# Mutating a minibinder against 4-carboxymuconolactone decarboxylase

The target is a bacterial 4-carboxymuconolactone decarboxylase.

Target sequence: MMPDMMPGRRRLPPCCSKAKPHTSTASDLMSDYERGLAQFRDMVGAERIDALVERFRAVCPDFEKEVVSVVGGRIWTRGGIDLKTRSLCSICVLAALGRTNALALNFDMALNNGANLEEIFEALFQVAVYAGFPAMWDALVMLEEVLAERDAPR

Starting minibinder: SDDDDEDEREIARLREELKRYRAQYKRDKSIETAEKIIEIATRLAELYAKQGESPMYYLFIIPINLFKIAQARAASGQ

Folding the sequences together gives this model.
């Protein structure tokens, strides 16, 4: 139940690593985990992501490794849709499934990725069509909490 | 104009007030604080609409806080 993380830069460019004689150019071959952590930090902020990672690692290191690698490094880095669109899709799935804890982070991330309140409302109306208005209501309650923390619409 | 400037100052004041009452609500969860939040949000919605800006955020706050009040009354009536 790791929250979905925002997409960011598509692929990190190969790092300008200064090769040492015995070191491969590991930065040119960034692991999925390294890309995922960077992607999450770009979308949410290093402090919040590092705290989340620490909590997940304390509970289950393999869970934390897989989520950062797969969700962050392989999925949120895809460029087939922009970050805003990917966030709106994530909000819809989480709202429809009733995963309101994960939804809080994903609302915050969608706003960071450029979604506005009207776009989020429109996405939640689509959720109501297929998952019912109670699912939309629960999502709206969580959205209000997120907006209050941000202290501004948009 | 002077009317627009006064409205903008009132908006700024009310947004700060809203922030304070939201923080208070987190601490006390009181019906009275939720009612004050509704009052402030109602006035902000009016001012935003007057300026031709979307009042949607503030109109959205109102039913959320009405629900909080209803829940609190149901719990105390049990």

All structures here are computed, and every effect on binding is judged from those predictions rather than measured.

## Step 1: K26N+I61N+F67I+K68H

Problem: Is K26N+I61N+F67I+K68H predicted to bind better than, worse than or the same as its parent, the starting design?

Solution: Worse. In the parent, binder K26 forms a salt bridge with target E149 and binder F67 rests on target W137, while I61 and K68 only graze target E144. The variant gives up that charge and that aromatic ring, and cannot be placed reliably on the target. No single mutation can be blamed.

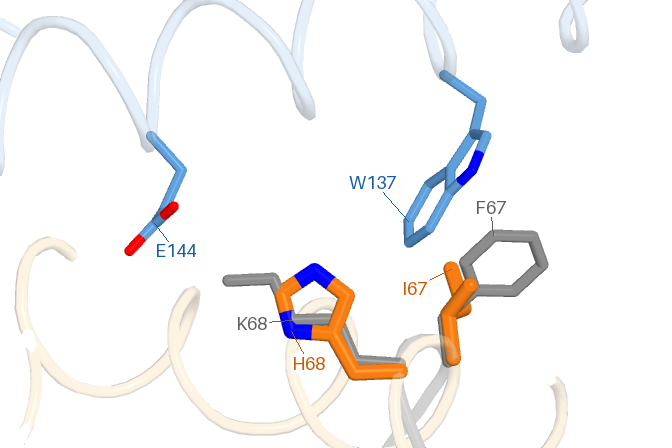
F67I and K68H laid onto the parent's pose near W137 and E144, with old side chains gray, new ones orange and target residues blue. Dashes in these pictures mark polar contacts in a single prediction; the description keeps to bonds found in a majority of the models.

## Step 2: M56S

Problem: True or false: M56S strengthens predicted binding.

Solution: False; it gets weaker. M56, in the binder's third helix, lies against target E118 and F121. Serine is probably too short and polar to cover that surface, and the modelled complex becomes uncertain.

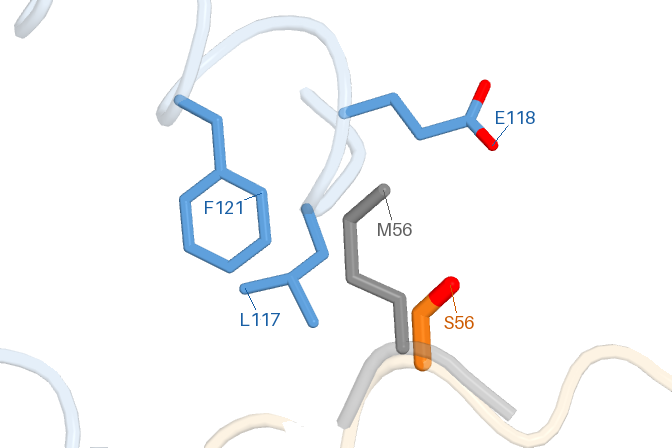
M56S beside target L117, E118 and F121.

## Step 3: R15H

Problem: Is R15H expected to enhance affinity, reduce it or leave it alone?

Solution: Reduce it. From the binder's first helix, R15 hydrogen-bonds to the backbone of target D151. Histidine is shorter and mostly uncharged, so it may not replace that link. No convincing bound arrangement emerges.

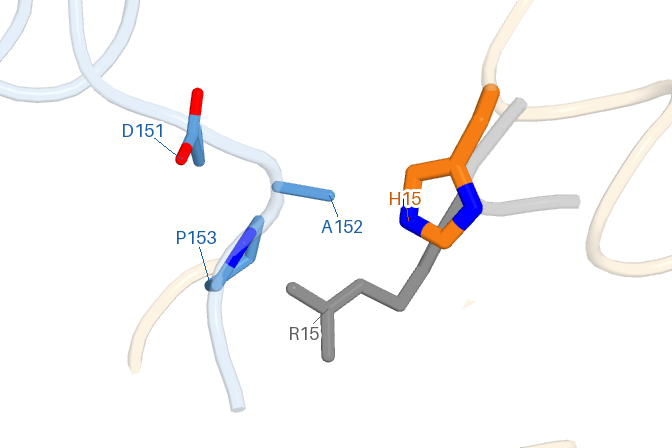
R15H near target D151, A152 and P153.

## Step 4: R22A+P63I+F67V+K68E

Problem: Tag the prediction for R22A+P63I+F67V+K68E: better, worse or tie.

Solution: Worse. The parent's R22 pairs with target E144 and leans on A148, and its F67 covers target W137. Alanine and valine trim both, while K68E puts a negative charge near E144. P63 has only a glancing contact with W137. The variant's placement is too uncertain to separate these effects.

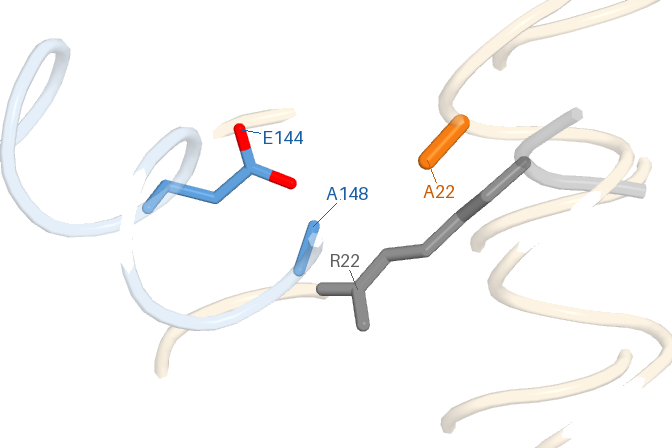
R22A with target E144 and A148.

## Step 5: F67W

Problem: True or false: F67W improves modelled binding.

Solution: True, by a wide margin. Phenylalanine at this third-helix position touches target W137, whereas tryptophan spans W137 and V141. Its larger ring system plausibly buries more of this hydrophobic patch. Elsewhere, binder E8 gains a salt bridge with target R154, and binder R15 gains packing and a backbone hydrogen bond at target A152. This variant becomes the parent.

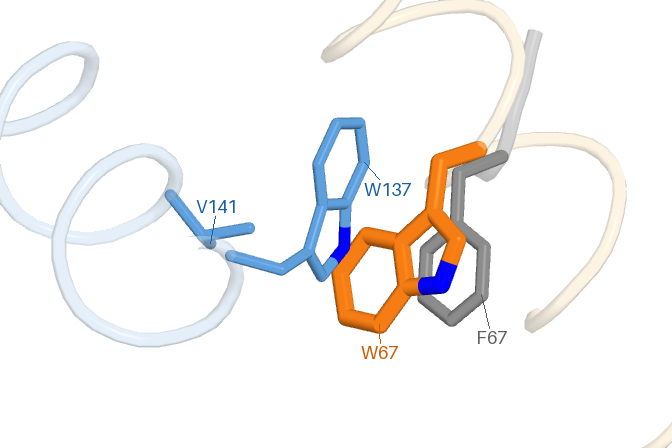
F67W against target W137 and V141.

## Step 6: M56L+Y57F+F60L+I64V

Problem: Categorise the predicted effect of M56L+Y57F+F60L+I64V: affinity-enhancing, affinity-reducing or affinity-neutral.

Solution: Affinity-enhancing. All four third-helix positions are hydrophobic afterwards. L56 keeps target E118 and trades F121 for L117. F57 leaves L117 and adds A148 to its contacts with L147, A152 and P153. L60 lets go of L147 but holds F121, L140, L143 and E144, while V64 drops L140 and keeps W137, V141 and E144.

Binder S54 now hydrogen-bonds to target E118, and binder P63 settles on W137. The E8 salt bridge disappears, as do backbone hydrogen bonds from binder R15 to P153 and R22 to E144. Slimmer side chains may seat the helix better, but the credit belongs to the set, which carries forward.

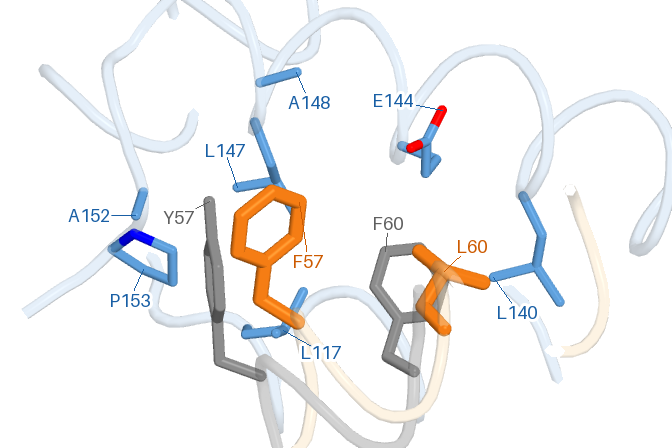
F60L and Y57F among target L117, L140, E144, L147, A148, A152 and P153.

## Step 7: I61T

Problem: Does I61T come out better, worse or tied in predicted binding?

Solution: Much worse. Binder I61 packs against target E144. Threonine offers the glutamate a hydroxyl at the cost of some hydrophobic bulk, yet in this parent the swap leaves no dependable model of the complex. The contacts do not explain so large a drop.

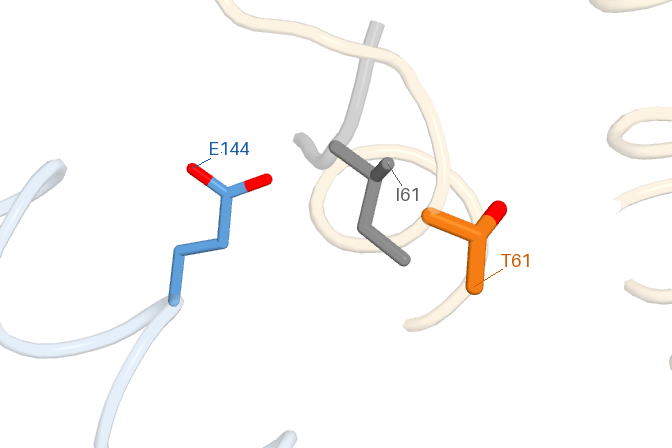
I61T next to target E144.

## Step 8: R22K+Y48I+L60F+K68Y

Problem: True or false: R22K+Y48I+L60F+K68Y is predicted to tighten binding.

Solution: False; it weakens sharply, and the binding mode is unresolved. Lysine keeps R22's charge but has less reach toward target E144. L60F restores a ring among target F121, L140, L143 and E144, where it may no longer suit the altered helix. Binder Y48 and K68 only brush target P153 and E144, respectively. The cause could lie with any of the four.

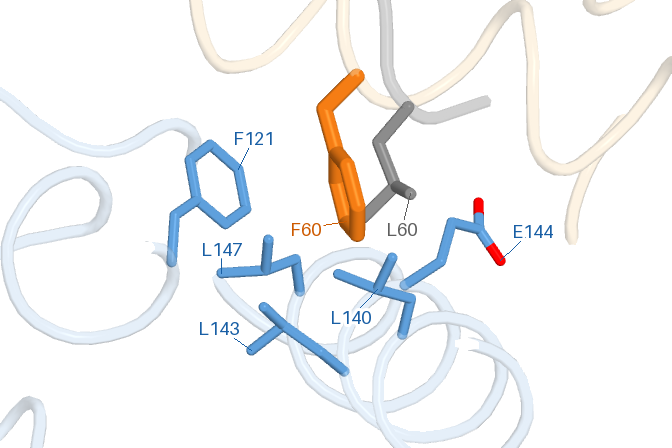
L60F amid target F121, L140, L143, E144 and L147.

## Step 9: R22L+N65S

Problem: Should R22L+N65S raise, lower or preserve modelled affinity?

Solution: Lower it, substantially. Leucine at binder position 22 still touches target A148 but cannot form the salt bridge with E144. Binder K68 picks up that glutamate instead, and binder F57 slips off A148. Position 65 has no stable target contact with either residue, so losing the arginine is the likelier cause, though it is not isolated.

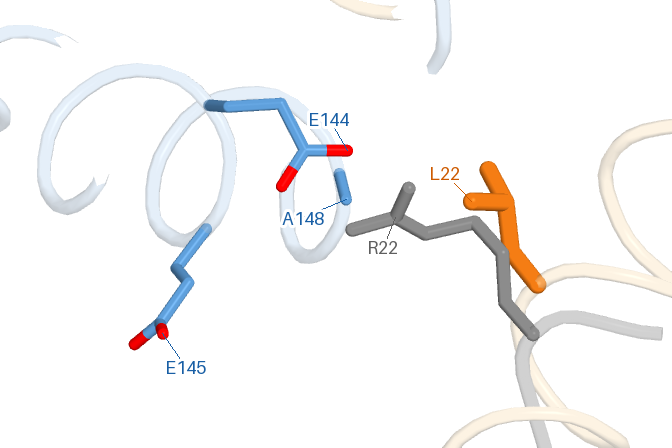
R22L near target E144, E145 and A148.

## Step 10: L56Q+F57A+L60M+N65A

Problem: Better, worse or tie: what is the prediction for L56Q+F57A+L60M+N65A?

Solution: Far worse, with no trustworthy docked structure. Glutamine makes the side chain facing target L117 and E118 polar. Alanine removes the ring covering target L147, A148, A152 and P153, and flexible methionine replaces the central L60. Binder N65 has no lasting target contact. Together, the mutations probably erode the hydrophobic face.

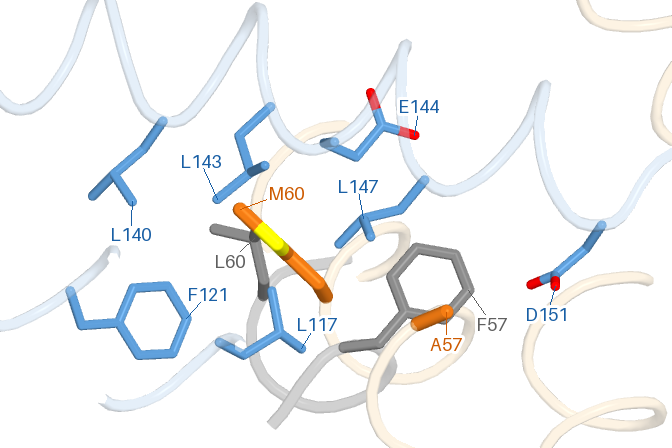
L60M and F57A with target L117, F121, L140, L143, E144, L147 and D151.

## Step 11: K19R+L56W+I61K+V64G

Problem: True or false: K19R+L56W+I61K+V64G strengthens computed binding.

Solution: False; it falls steeply, and the model cannot settle on a pose. K19R keeps the charge that pairs with target D151, but L56W adds bulk beside target L117 and E118, and I61K replaces a nonpolar contact at target E144. V64G strips the side chain touching target W137, V141 and E144, and glycine tends to loosen helices. Their separate costs are unknown.

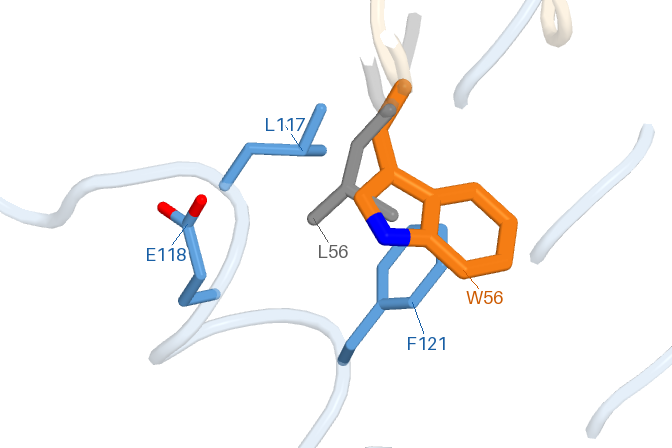
L56W laid onto the parent's pose beside target L117, E118 and F121.

## Step 12: I61T+P63A

Problem: Categorise I61T+P63A by its predicted effect: affinity-enhancing, affinity-reducing or affinity-neutral.

Solution: Strongly affinity-enhancing. Binder T61 keeps the packing against target E144 and adds a hydrogen bond to it, while A63 touches target W137 as proline did. The salt bridge to target D151 passes from binder K19 to R15. Binder E16 and K19 gain contacts with target P153 and A152, respectively, and F57 leaves P153.

I61T alone fares badly on this same parent in step 7, so P63A makes the difference. Proline disrupts helical hydrogen bonding, and removing it may let the third helix present T61 properly. P63A is not tested by itself. The pair becomes the new parent.

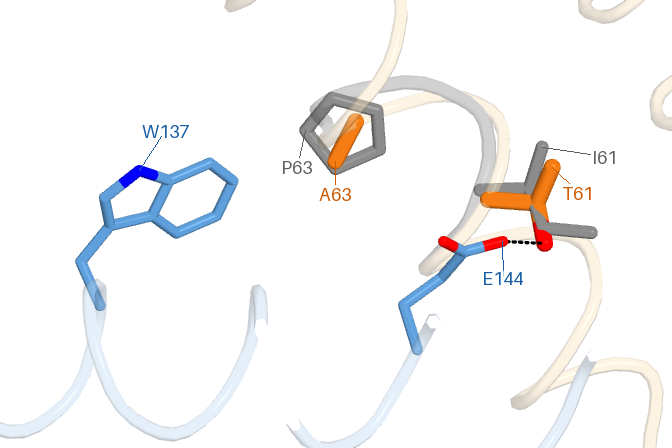
I61T and P63A with target W137 and E144.

## Step 13: I38V+F57Y+T61V+W67F

Problem: Tag the modelled binding of I38V+F57Y+T61V+W67F as better, worse or tie.

Solution: Worse, by a lot. V61 lacks the hydroxyl that bonds to target E144 and hardly reaches it. F67 keeps target W137 but loses V141, reversing the gain of step 5. Y57 holds target L147 and exchanges A148 and D151 for A152, while position 38 stays off the interface. Binder E16 and K19 also lose contacts with the target's C-terminal tail, and binder Y48 meets R154. The losses at 61 and 67 are plausible contributors.

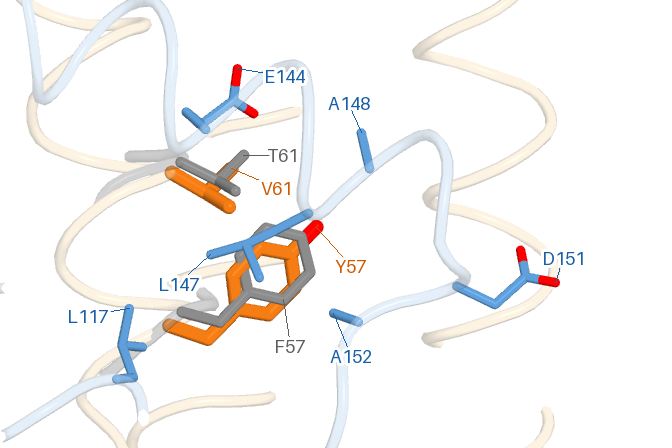
F57Y and T61V near target L117, E144, L147, A148, D151 and A152.

## Step 14: K19F+L56V+F57E+W67F

Problem: True or false: K19F+L56V+F57E+W67F is expected to bind more tightly.

Solution: False; it is much weaker. E57 still touches target L147 but brings a negative charge close to D151, which probably repels it. V56 retains only F121 of the target's L117, E118 and F121, and F67 again loses V141. F19 stays on target A152 and P153 without lysine's hydrogen bond to the P153 backbone. Binder S54 loses E118 and L60 loses F121 and L140, so the damage is widespread.

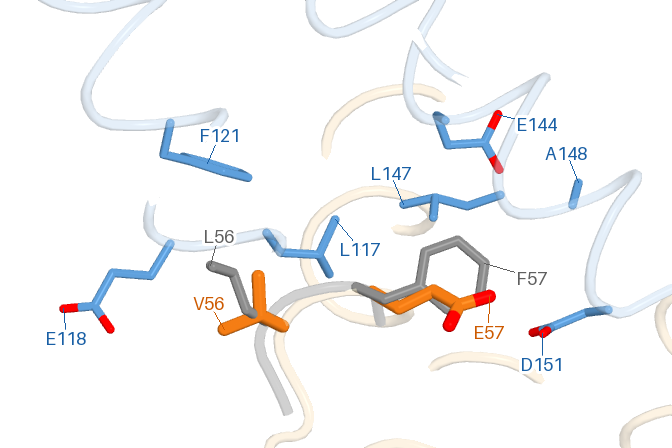
F57E and L56V with target L117, E118, F121, E144, L147, A148 and D151.

## Step 15: R15Y+Y58P

Problem: Is R15Y+Y58P predicted to be affinity-enhancing, affinity-reducing or affinity-neutral?

Solution: Affinity-reducing. Binder Y15 hydrogen-bonds to the target backbone at L147, A148 and R150 and lies along R150, D151 and A152, and binder E8 regains R154. But target D151 loses its bonds to both R15 and Y58, binder E16 and K19 lose tail contacts, and a proline enters the third helix. The new contacts apparently do not repay those costs.

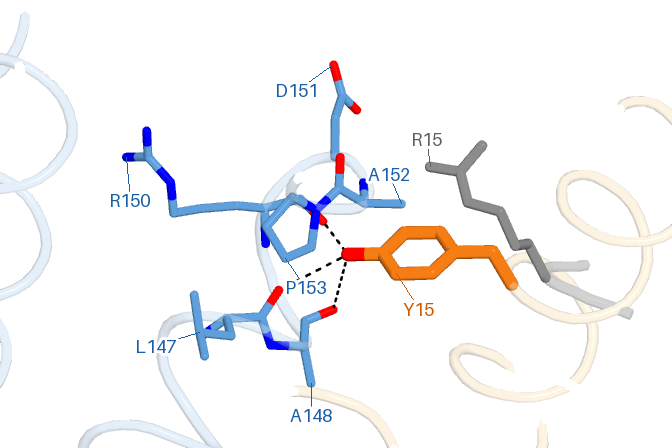
R15Y among target L147, A148, R150, D151, A152 and P153.

## Step 16: L56F

Problem: Which tag fits the prediction for L56F: better, worse or tie?

Solution: Worse. Leucine touches target L117, E118 and F121, whereas phenylalanine keeps only F121. Nearby, binder S54 loses its hydrogen bond to E118, and farther off, K19 loses A152 and its bond to P153. The rigid ring probably fits poorly and nudges the binder out of place.

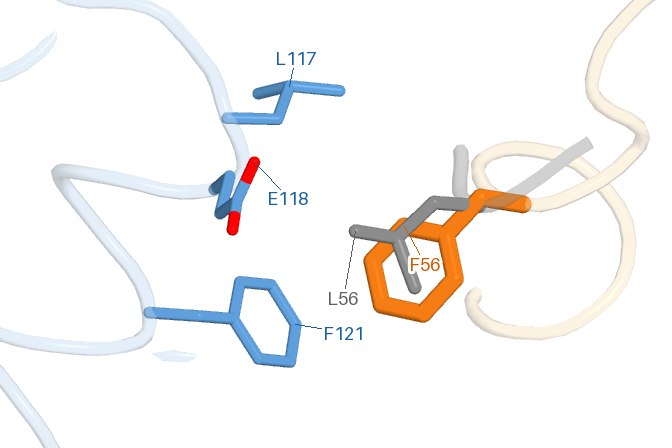
L56F beside target L117, E118 and F121.

## Step 17: E16Q+K19S

Problem: True or false: E16Q+K19S improves predicted binding.

Solution: False; it is essentially unchanged, and the parent is retained. Binder Q16 rests on target P153 as glutamate did. S19 only skims target A152 and P153 and gives up the backbone hydrogen bond. This suggests that K19's hold on the tail matters little here, although the two mutations could offset each other.

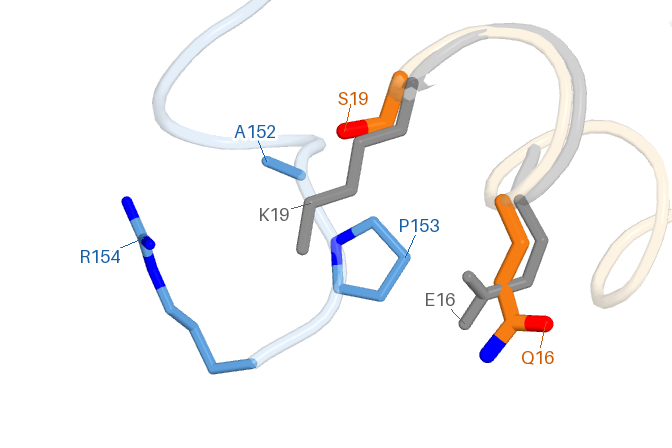
K19S and E16Q near target A152, P153 and R154.

## Step 18: R22Y+L60K

Problem: Categorise the computed effect of R22Y+L60K: affinity-enhancing, affinity-reducing or affinity-neutral.

Solution: Strongly affinity-reducing, with no credible pose. Tyrosine cannot supply R22's salt bridge to target E144. Lysine at binder position 60 would sit near that glutamate, but would also push a charge among target F121, L140 and L143. Either mutation could account for the drop.

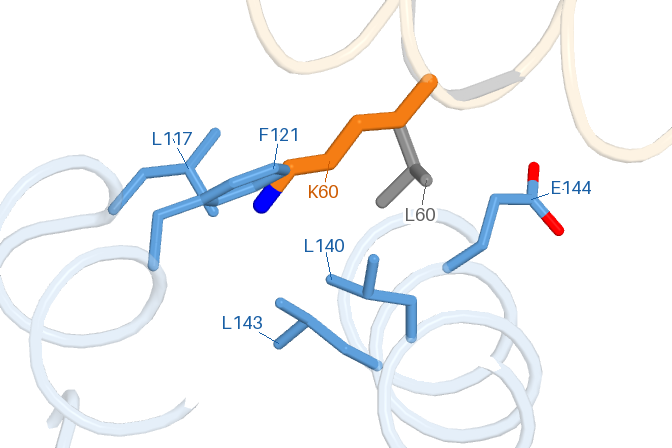
L60K laid onto the parent's pose among target L117, F121, L140, L143 and E144.

## What the predictions favor

The best design comes from step 12 and carries M56L+Y57F+F60L+I61T+P63A+I64V+F67W. It is predicted to bind far better than the start, with a confidently modelled interface.

Final minibinder: SDDDDEDEREIARLREELKRYRAQYKRDKSIETAEKIIEIATRLAELYAKQGESPLFYLLTIAVNLWKIAQARAASGQ

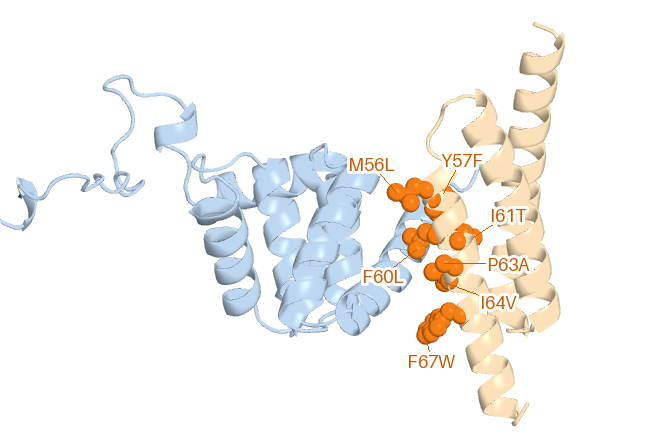
The final complex, with the target pale blue, the binder pale orange and side chains that differ from the start as orange spheres.

The predictions favor a hydrophobic third helix with carefully sized side chains. The clearest single gain is tryptophan at binder position 67, covering target W137 and V141. Position 56 suits leucine against target L117, E118 and F121, with serine and phenylalanine each faring worse than their parents. F57 on target L147 and A148, L60 on F121, L140 and L143, and V64 on W137 and V141 complete the face, though they are supported only as a group.

Around that face, the models favor partners for the target's acidic residues: binder R22 and T61 for E144, R15 and Y58 for D151, K26 for E149 and S54 for E118. Threonine at 61 helps only when alanine replaces proline at 63. Binder positions 16 and 19 appear more forgiving.

The changes to avoid, mostly inferred from combined mutations, are replacing the arginines at 15 or 22, shrinking W67, placing a negative charge near target D151, burying a charge at 60, and putting proline or glycine in the third helix.